# A minibinder against shikimate kinase

Our target is shikimate kinase from a Rhodospirillaceae bacterium. Every structure and binding effect here is inferred by computation, not observed.

Here is the target: MKRSNHFPEKPERQPIGAYAKYLADIKWLEKPIVLVGLMGVGKTQLGQALAEKLGLPFRDSDAEIEKVGGLVITEIFDRFGEEKFRELERRVIGEILEGGPMVLATGGGAFVQAATRELINGCAVSVWLRATLDTIVDRTQRSKHRPLLQTENPRAVLAELMEKRYPLYAEATLTVDTDNYSRWQTLDVVLDRLHAYAIAQKTNSGFGSEQ

And here is our 94-residue starting design: MRFFRSKHLSREEYRKLRNSELKKYKGSLRKDLRKFFREFEKFPNDPEGREKLKKLFLKLSKKYPKHKELWEFIFYLLIAREFGADILDIYFRR

Co-folded model of the target and the binder:
Amino acid sequence: MKRSNHFPEKPERQPIGAYAKYLADIKWLEKPIVLVGLMGVGKTQLGQALAEKLGLPFRDSDAEIEKVGGLVITEIFDRFGEEKFRELERRVIGEILEGGPMVLATGGGAFVQAATRELINGCAVSVWLRATLDTIVDRTQRSKHRPLLQTENPRAVLAELMEKRYPLYAEATLTVDTDNYSRWQTLDVVLDRLHAYAIAQKTNSGFGSEQ
Amino acid sequence: MRFFRSKHLSREEYRKLRNSELKKYKGSLRKDLRKFFREFEKFPNDPEGREKLKKLFLKLSKKYPKHKELWEFIFYLLIAREFGADILDIYFRR
């Protein structure tokens, strides 16, 4: 049973004008926001909260493939191979991104693929949710049903994935460290980074200063 | 068929594709596959139709497990219906 000790709804449920403007500045980007990063970092949960806060749709590319095709991702790999899945994944993400501004959660391997990374960065603001090995190991050990528990040494598996993938995730537009943050603190940090990015973009493009 | 968005597959192209797949099979499999395509053509975009087609695909793929290429094609066809006909390029591999 979850503790009733939840954070109360934020004081900004009825945003004061400054907070409404803060959110409007983020939405001014009129671009998809794509969450990337290793499994277990909370992309789906954070993505849902971010979308709700911004009043945008939330989508999850892996979930949509599974819902439409009737097979889970592991079955797709087993039956059709990873190479074909990565091409499918790229095309589905591309079609989703054409649907306008939204928050999109992606599978941990999507942004690793160069063509998919270029597609995302060409039309969206990508946000890498980064965590240290210790944090990811701790989070996955607390979750009893992670796929990595299929091995006797999940730390070694995670360390290898991090070594291979983090340089590629680093190509995201924004990086947000998630270590030592609660769910609500992480959301606030992501919003602040998106806001700062949006303000910088407005300065460079919105009026070209010279009118 | 109109239930594909206008992304790269005309009704005529779909019919050629359907007929080509049907010709590859005989007996109960061909009969079941005809039924699948009739249902596929009935439910252009509603959620209940999508669910029915998904269930039929899963049922038939278990009934005829040796025809892996067929079920790969049908899987990509279901995805292409939602996300665009260019997804079928994955199955055809040039």

The binder lays helix 4 across two target helices and the loop around the target's Gly70. From that helix, Phe75, Tyr76, Ile79 and Phe83 cover a largely hydrophobic patch. Helix 3 rests against the loop, while helix 5 meets the target's Leu88 and Arg91.

Each mutant is built on the working design, the best so far, and compared with it. All replacements are on the binder.

## Helices 4 and 5

We begin with Tyr76→Gln and Phe83→Asn in helix 4: predicted binding is far down. Tyr76 touched the target's Leu88, and Phe83 its Glu64, Val92, Glu95 and Ile96. The mutant has no reliable docked position, plausibly because polar amides replace those rings poorly.

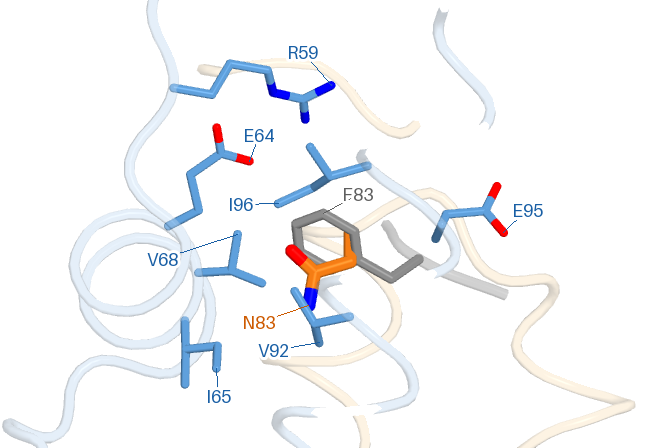
Phe83→Asn, laid onto the earlier pose near target Glu64, Val92, Glu95 and Ile96, with the old side chain gray, the new one orange and target residues blue. These views use one predicted model apiece and draw its polar contacts as dashes; a bond that most other predictions lack is treated as absent in the text.

After Asp86→Leu and Ile90→Val in helix 5, predicted binding is weaker. Leu86 keeps a backbone hydrogen bond to the target's Arg91 but loses the salt bridge, and the shorter Val90 no longer reaches that arginine. Either loss could matter, despite new contacts elsewhere.

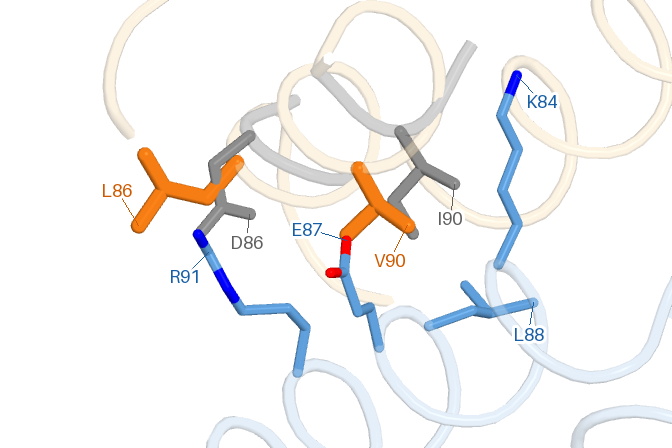
Ile90→Val and Asp86→Leu with target Lys84, Glu87, Leu88 and Arg91.

With Leu78→Ile and Phe83→His in helix 4, modelled affinity falls steeply. Yet Ile78 settles closer against the target's Val68, and His83 keeps the old contacts while hydrogen bonding to its Glu64 and Glu95. Perhaps partly burying a polar ring costs more than those bonds repay.

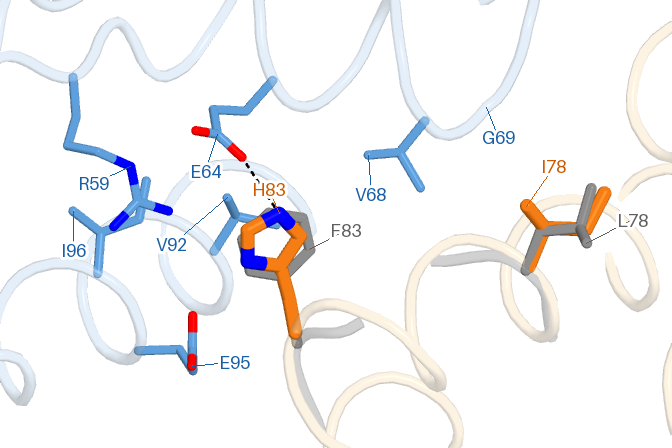
Phe83→His and Leu78→Ile with target Glu64, Val68, Val92, Glu95 and Ile96.

The mutant with Leu78→Phe and, in the tail, Arg93→Ala shows reduced predicted binding. Leu78 only grazed the target's Val68, whereas the ring lies against both Val68 and Gly69. Position 93 has no lasting contact either way. The binder's Asp86 loses its salt bridge, so the added bulk may shift the fit.

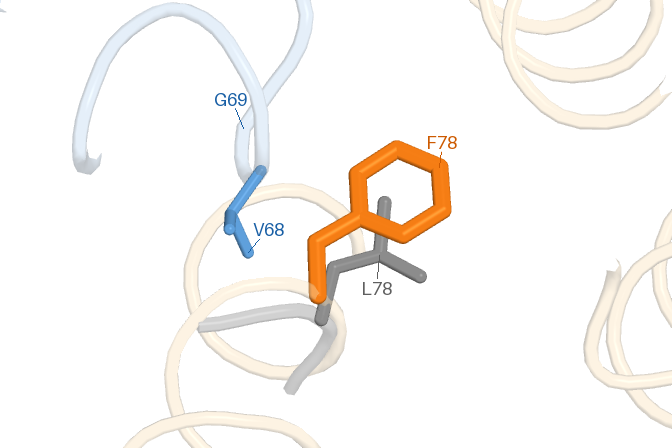
Leu78→Phe with target Val68 and Gly69.

## Helix 3 and the interface rim

Next come Lys54→Ala and Leu56→Glu in helix 3, which help predicted binding. Lys54 hydrogen bonded to the backbone of the target's Lys67 and touched its Gly69 and Gly70. Alanine just brushes that stretch, and the binder's Phe57 now reaches Gly69. A small residue may let the helix settle, though Glu56, away from the target, could contribute. This becomes the working design.

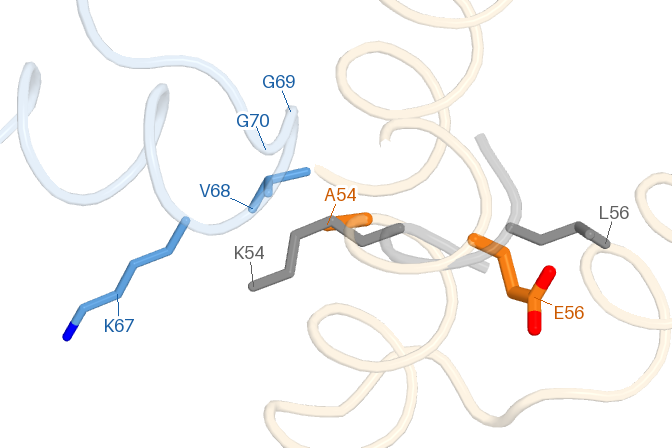
Lys54→Ala and Leu56→Glu, with target Lys67, Val68, Gly69 and Gly70.

Leu58→Phe in helix 3 with Glu72→Asp in helix 4 is predicted to lower affinity. Position 58 touches the target's loop only lightly with either residue. The shorter Asp72 stays against the target's Phe80 but switches its salt bridge from Lys84 to Arg79, and the binder's Tyr76 leaves target Leu88. Glutamate's reach may matter.

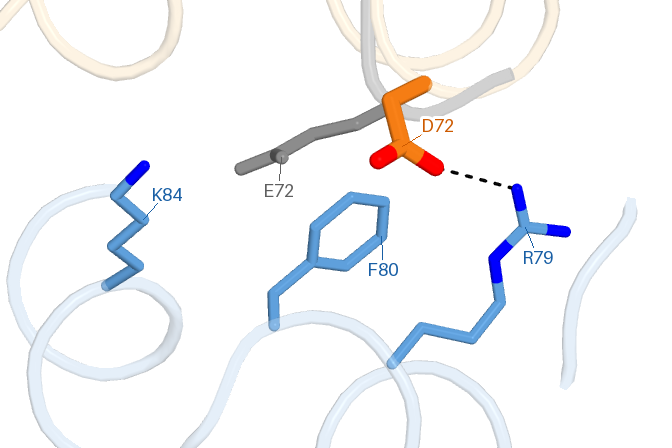
Glu72→Asp with target Arg79, Phe80 and Lys84.

Now Arg5→Lys, in the opening loop, and Glu72→Tyr: computed binding is far down. Position 5 makes no sustained contact before or after. Tyr72 lies against the target's Arg79 and Phe80 and hydrogen bonds to Arg79's backbone, but giving up the Lys84 salt bridge may outweigh that.

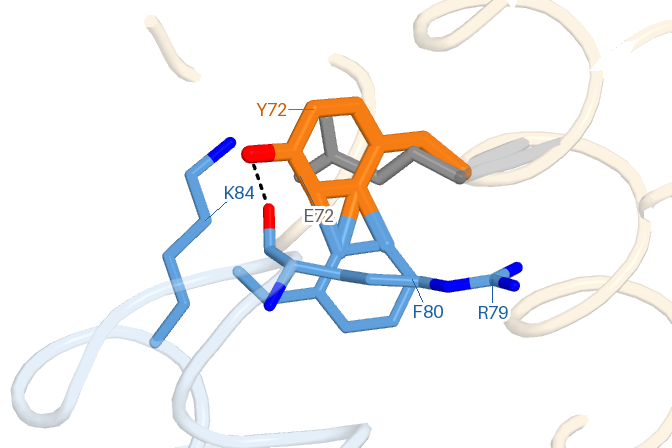
Glu72→Tyr with target Arg79, Phe80 and Lys84.

After Phe57→Gln in helix 3 and Asp86→Gln, predicted binding is about the same. Gln57 largely lets go of the target's Gly69 and Leu71. Gln86 keeps the backbone bond to target Arg91 without the salt bridge, suggesting that this bridge is dispensable. We keep the working design.

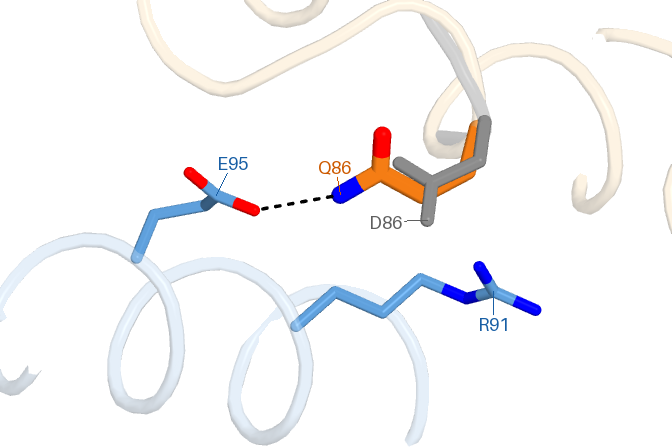
Asp86→Gln with target Arg91 and Glu95.

## Around the target's Leu88 and Arg91

With Asp89→Thr and Ile90→Asp in helix 5, modelled affinity drops sharply. Thr89 loses a faint contact with the target's Arg91. Asp90 gains a salt bridge to that arginine but abandons the target's Lys84, Glu87 and Leu88. An exposed charge pair seems a poor trade for hydrophobic cover.

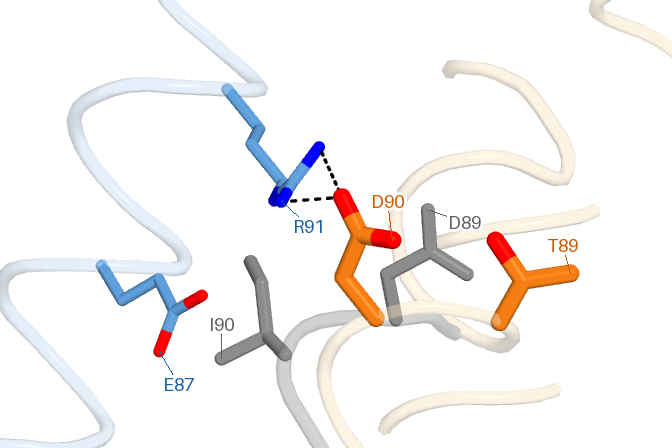
Ile90→Asp and Asp89→Thr with target Glu87 and Arg91, the old binder laid onto the new pose.

The mutant with Tyr76→Phe and Ile79→Leu in helix 4 shows improved predicted binding. Both keep their partners: the target's Leu88 for position 76, and its Ile65, Val68 and Leu88 for position 79. The binder's Phe83 shifts from target Glu64 to Val68. Shedding a hydroxyl and moving a branch may suit this greasy patch, and we carry both replacements forward.

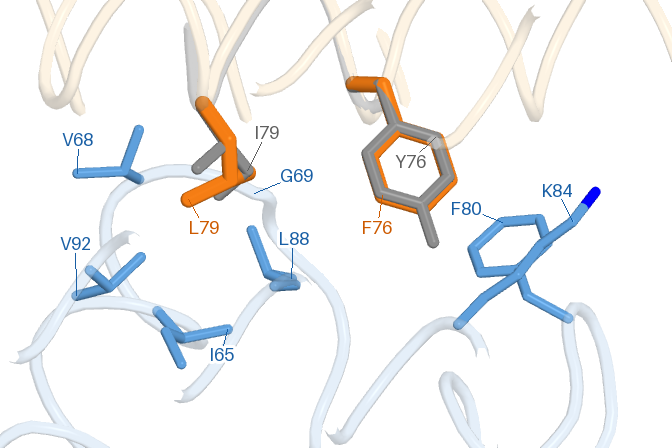
Ile79→Leu and Tyr76→Phe with target Ile65, Val68, Lys84 and Leu88.

We try Lys7→Arg in the opening loop with Ile87→Phe in helix 5, which badly hurts predicted binding. Arg7 keeps a salt bridge to the target's Glu95 but loses Glu98. Phe87 adds target Val92 to Leu88 and Arg91, while the binder's Phe75, Leu79 and Phe83 each lose packing. The ring may be wedging the helices apart.

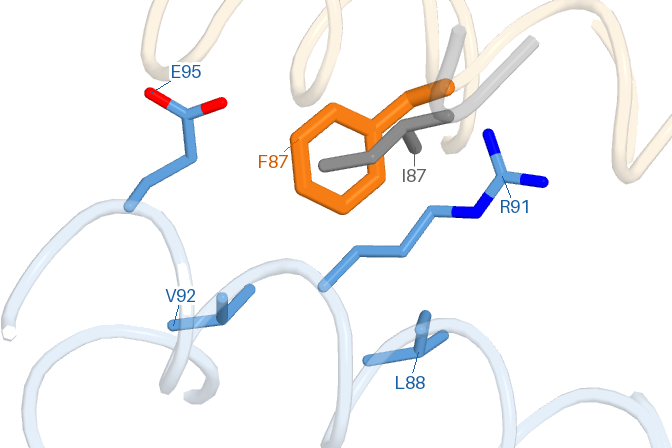
Ile87→Phe with target Leu88, Arg91, Val92 and Glu95.

## The target's glycine loop and the flanking helices

Ala54→Arg with Tyr91→Lys, in helix 5, is predicted to lower affinity greatly. Ala54 skimmed the target from Lys67 to Gly70, and the binder's Tyr91 had no regular partner. No dependable pose emerges. Crowding at the loop is possible, as is a disturbed binder fold.

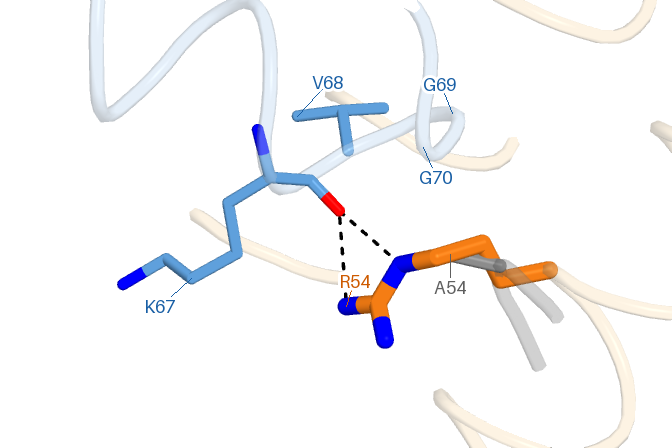
Ala54→Arg with target Lys67, Val68, Gly69 and Gly70.

Then Ala54→Leu and Glu72→Ile: predicted binding is far down. Leu54 presses on the target's Gly70, and the binder's Phe57 comes off that loop. Ile72 still touches target Phe80 but cannot pair with Lys84. Both crowding and lost charge would fit the earlier mutants.

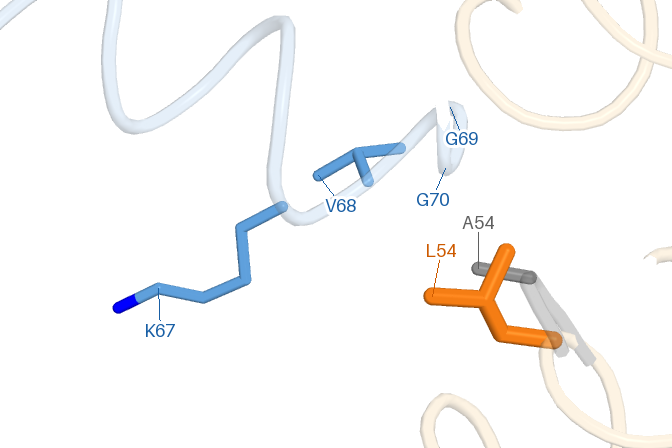
Ala54→Leu with target Lys67, Val68, Gly69 and Gly70.

After Phe75→Ile in helix 4 and Arg93→Lys, computed binding is much weaker. Phe75 spanned the target's Gly69, Leu71, Ile76, Phe80 and Leu88, and isoleucine holds none of them consistently. That vacancy is the likelier cause, though Lys93 also loses the salt bridge Arg93 had by now formed with target Glu87.

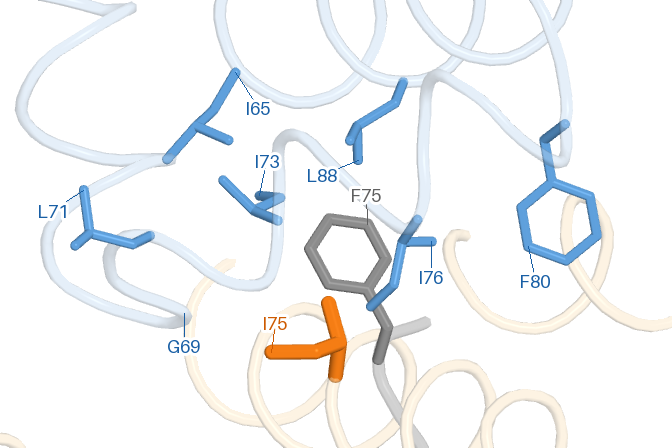
Phe75→Ile with target Gly69, Leu71, Ile76, Phe80 and Leu88.

With Leu58→Val in helix 3 and Glu82→Val in helix 4, modelled affinity climbs. Position 58 still touches the target's Gly70, and position 82 its Val68, so the contacts don't explain the gain. Valine may simply be a better neighbor for Val68 than a charged residue. This becomes the working design.

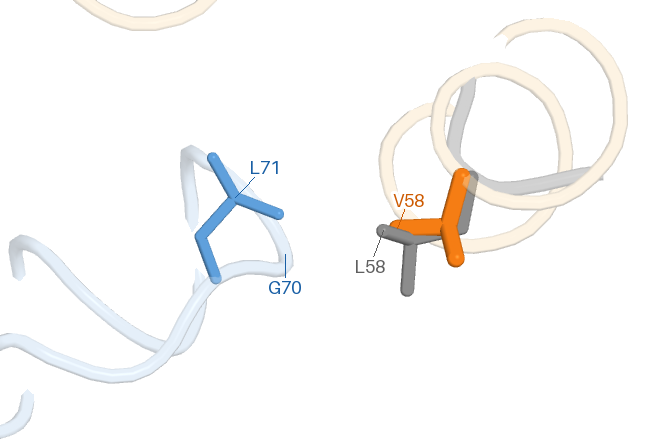
Leu58→Val with target Gly70 and Leu71.

The mutant with Arg50→Tyr in helix 3 and Ile90→Thr shows greatly reduced predicted binding. Either residue at 50 only grazes the target's Lys67 and Val68. Thr90 hydrogen bonds to target Arg91 but surrenders isoleucine's packing, again suggesting a need for hydrophobic bulk.

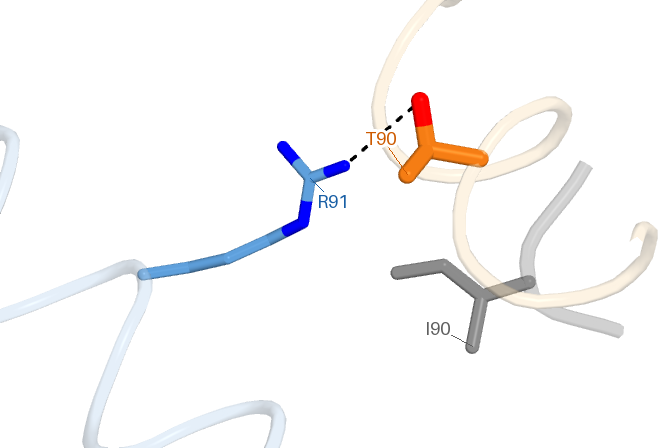
Ile90→Thr with target Arg91, the old binder laid onto the new pose.

## The interface as a whole

Our best design carries Lys54→Ala, Leu56→Glu, Leu58→Val, Tyr76→Phe, Ile79→Leu and Glu82→Val. It is predicted to bind far better than the start, with a confidently modelled interface.

Its sequence is: MRFFRSKHLSREEYRKLRNSELKKYKGSLRKDLRKFFREFEKFPNDPEGREKLAKEFVKLSKKYPKHKELWEFIFFLLLARVFGADILDIYFRR

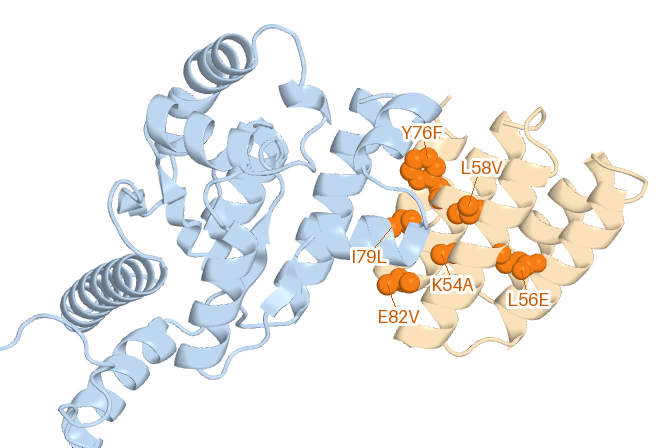
The final complex, with the target pale blue, the binder pale orange and side chains that differ from the start as orange spheres.

So what does this target want? Because replacements came in pairs, individual credit remains an inference. The predictions favor a hydrophobic face on helix 4: Phe75 reaching the target's Leu71, Ile76 and Phe80, Phe76 and Leu79 over its Leu88, and Val82 and Phe83 beside its Val68. On helix 5, they favor isoleucine at 87 and 90, against the target's Leu88 and Arg91.

At the rim, they favor compact residues at binder positions 54 and 58, Glu72 paired with the target's Lys84, and Lys7 paired with its Glu95 and Glu98. Binder positions 57 and 86 appear more forgiving.

They argue against polar residues at binder positions 83 and 90, losing the ring at 75, and extra bulk at 54, 78 or 87. On this surface, a new hydrogen bond or salt bridge is not expected to make up for lost hydrophobic fit.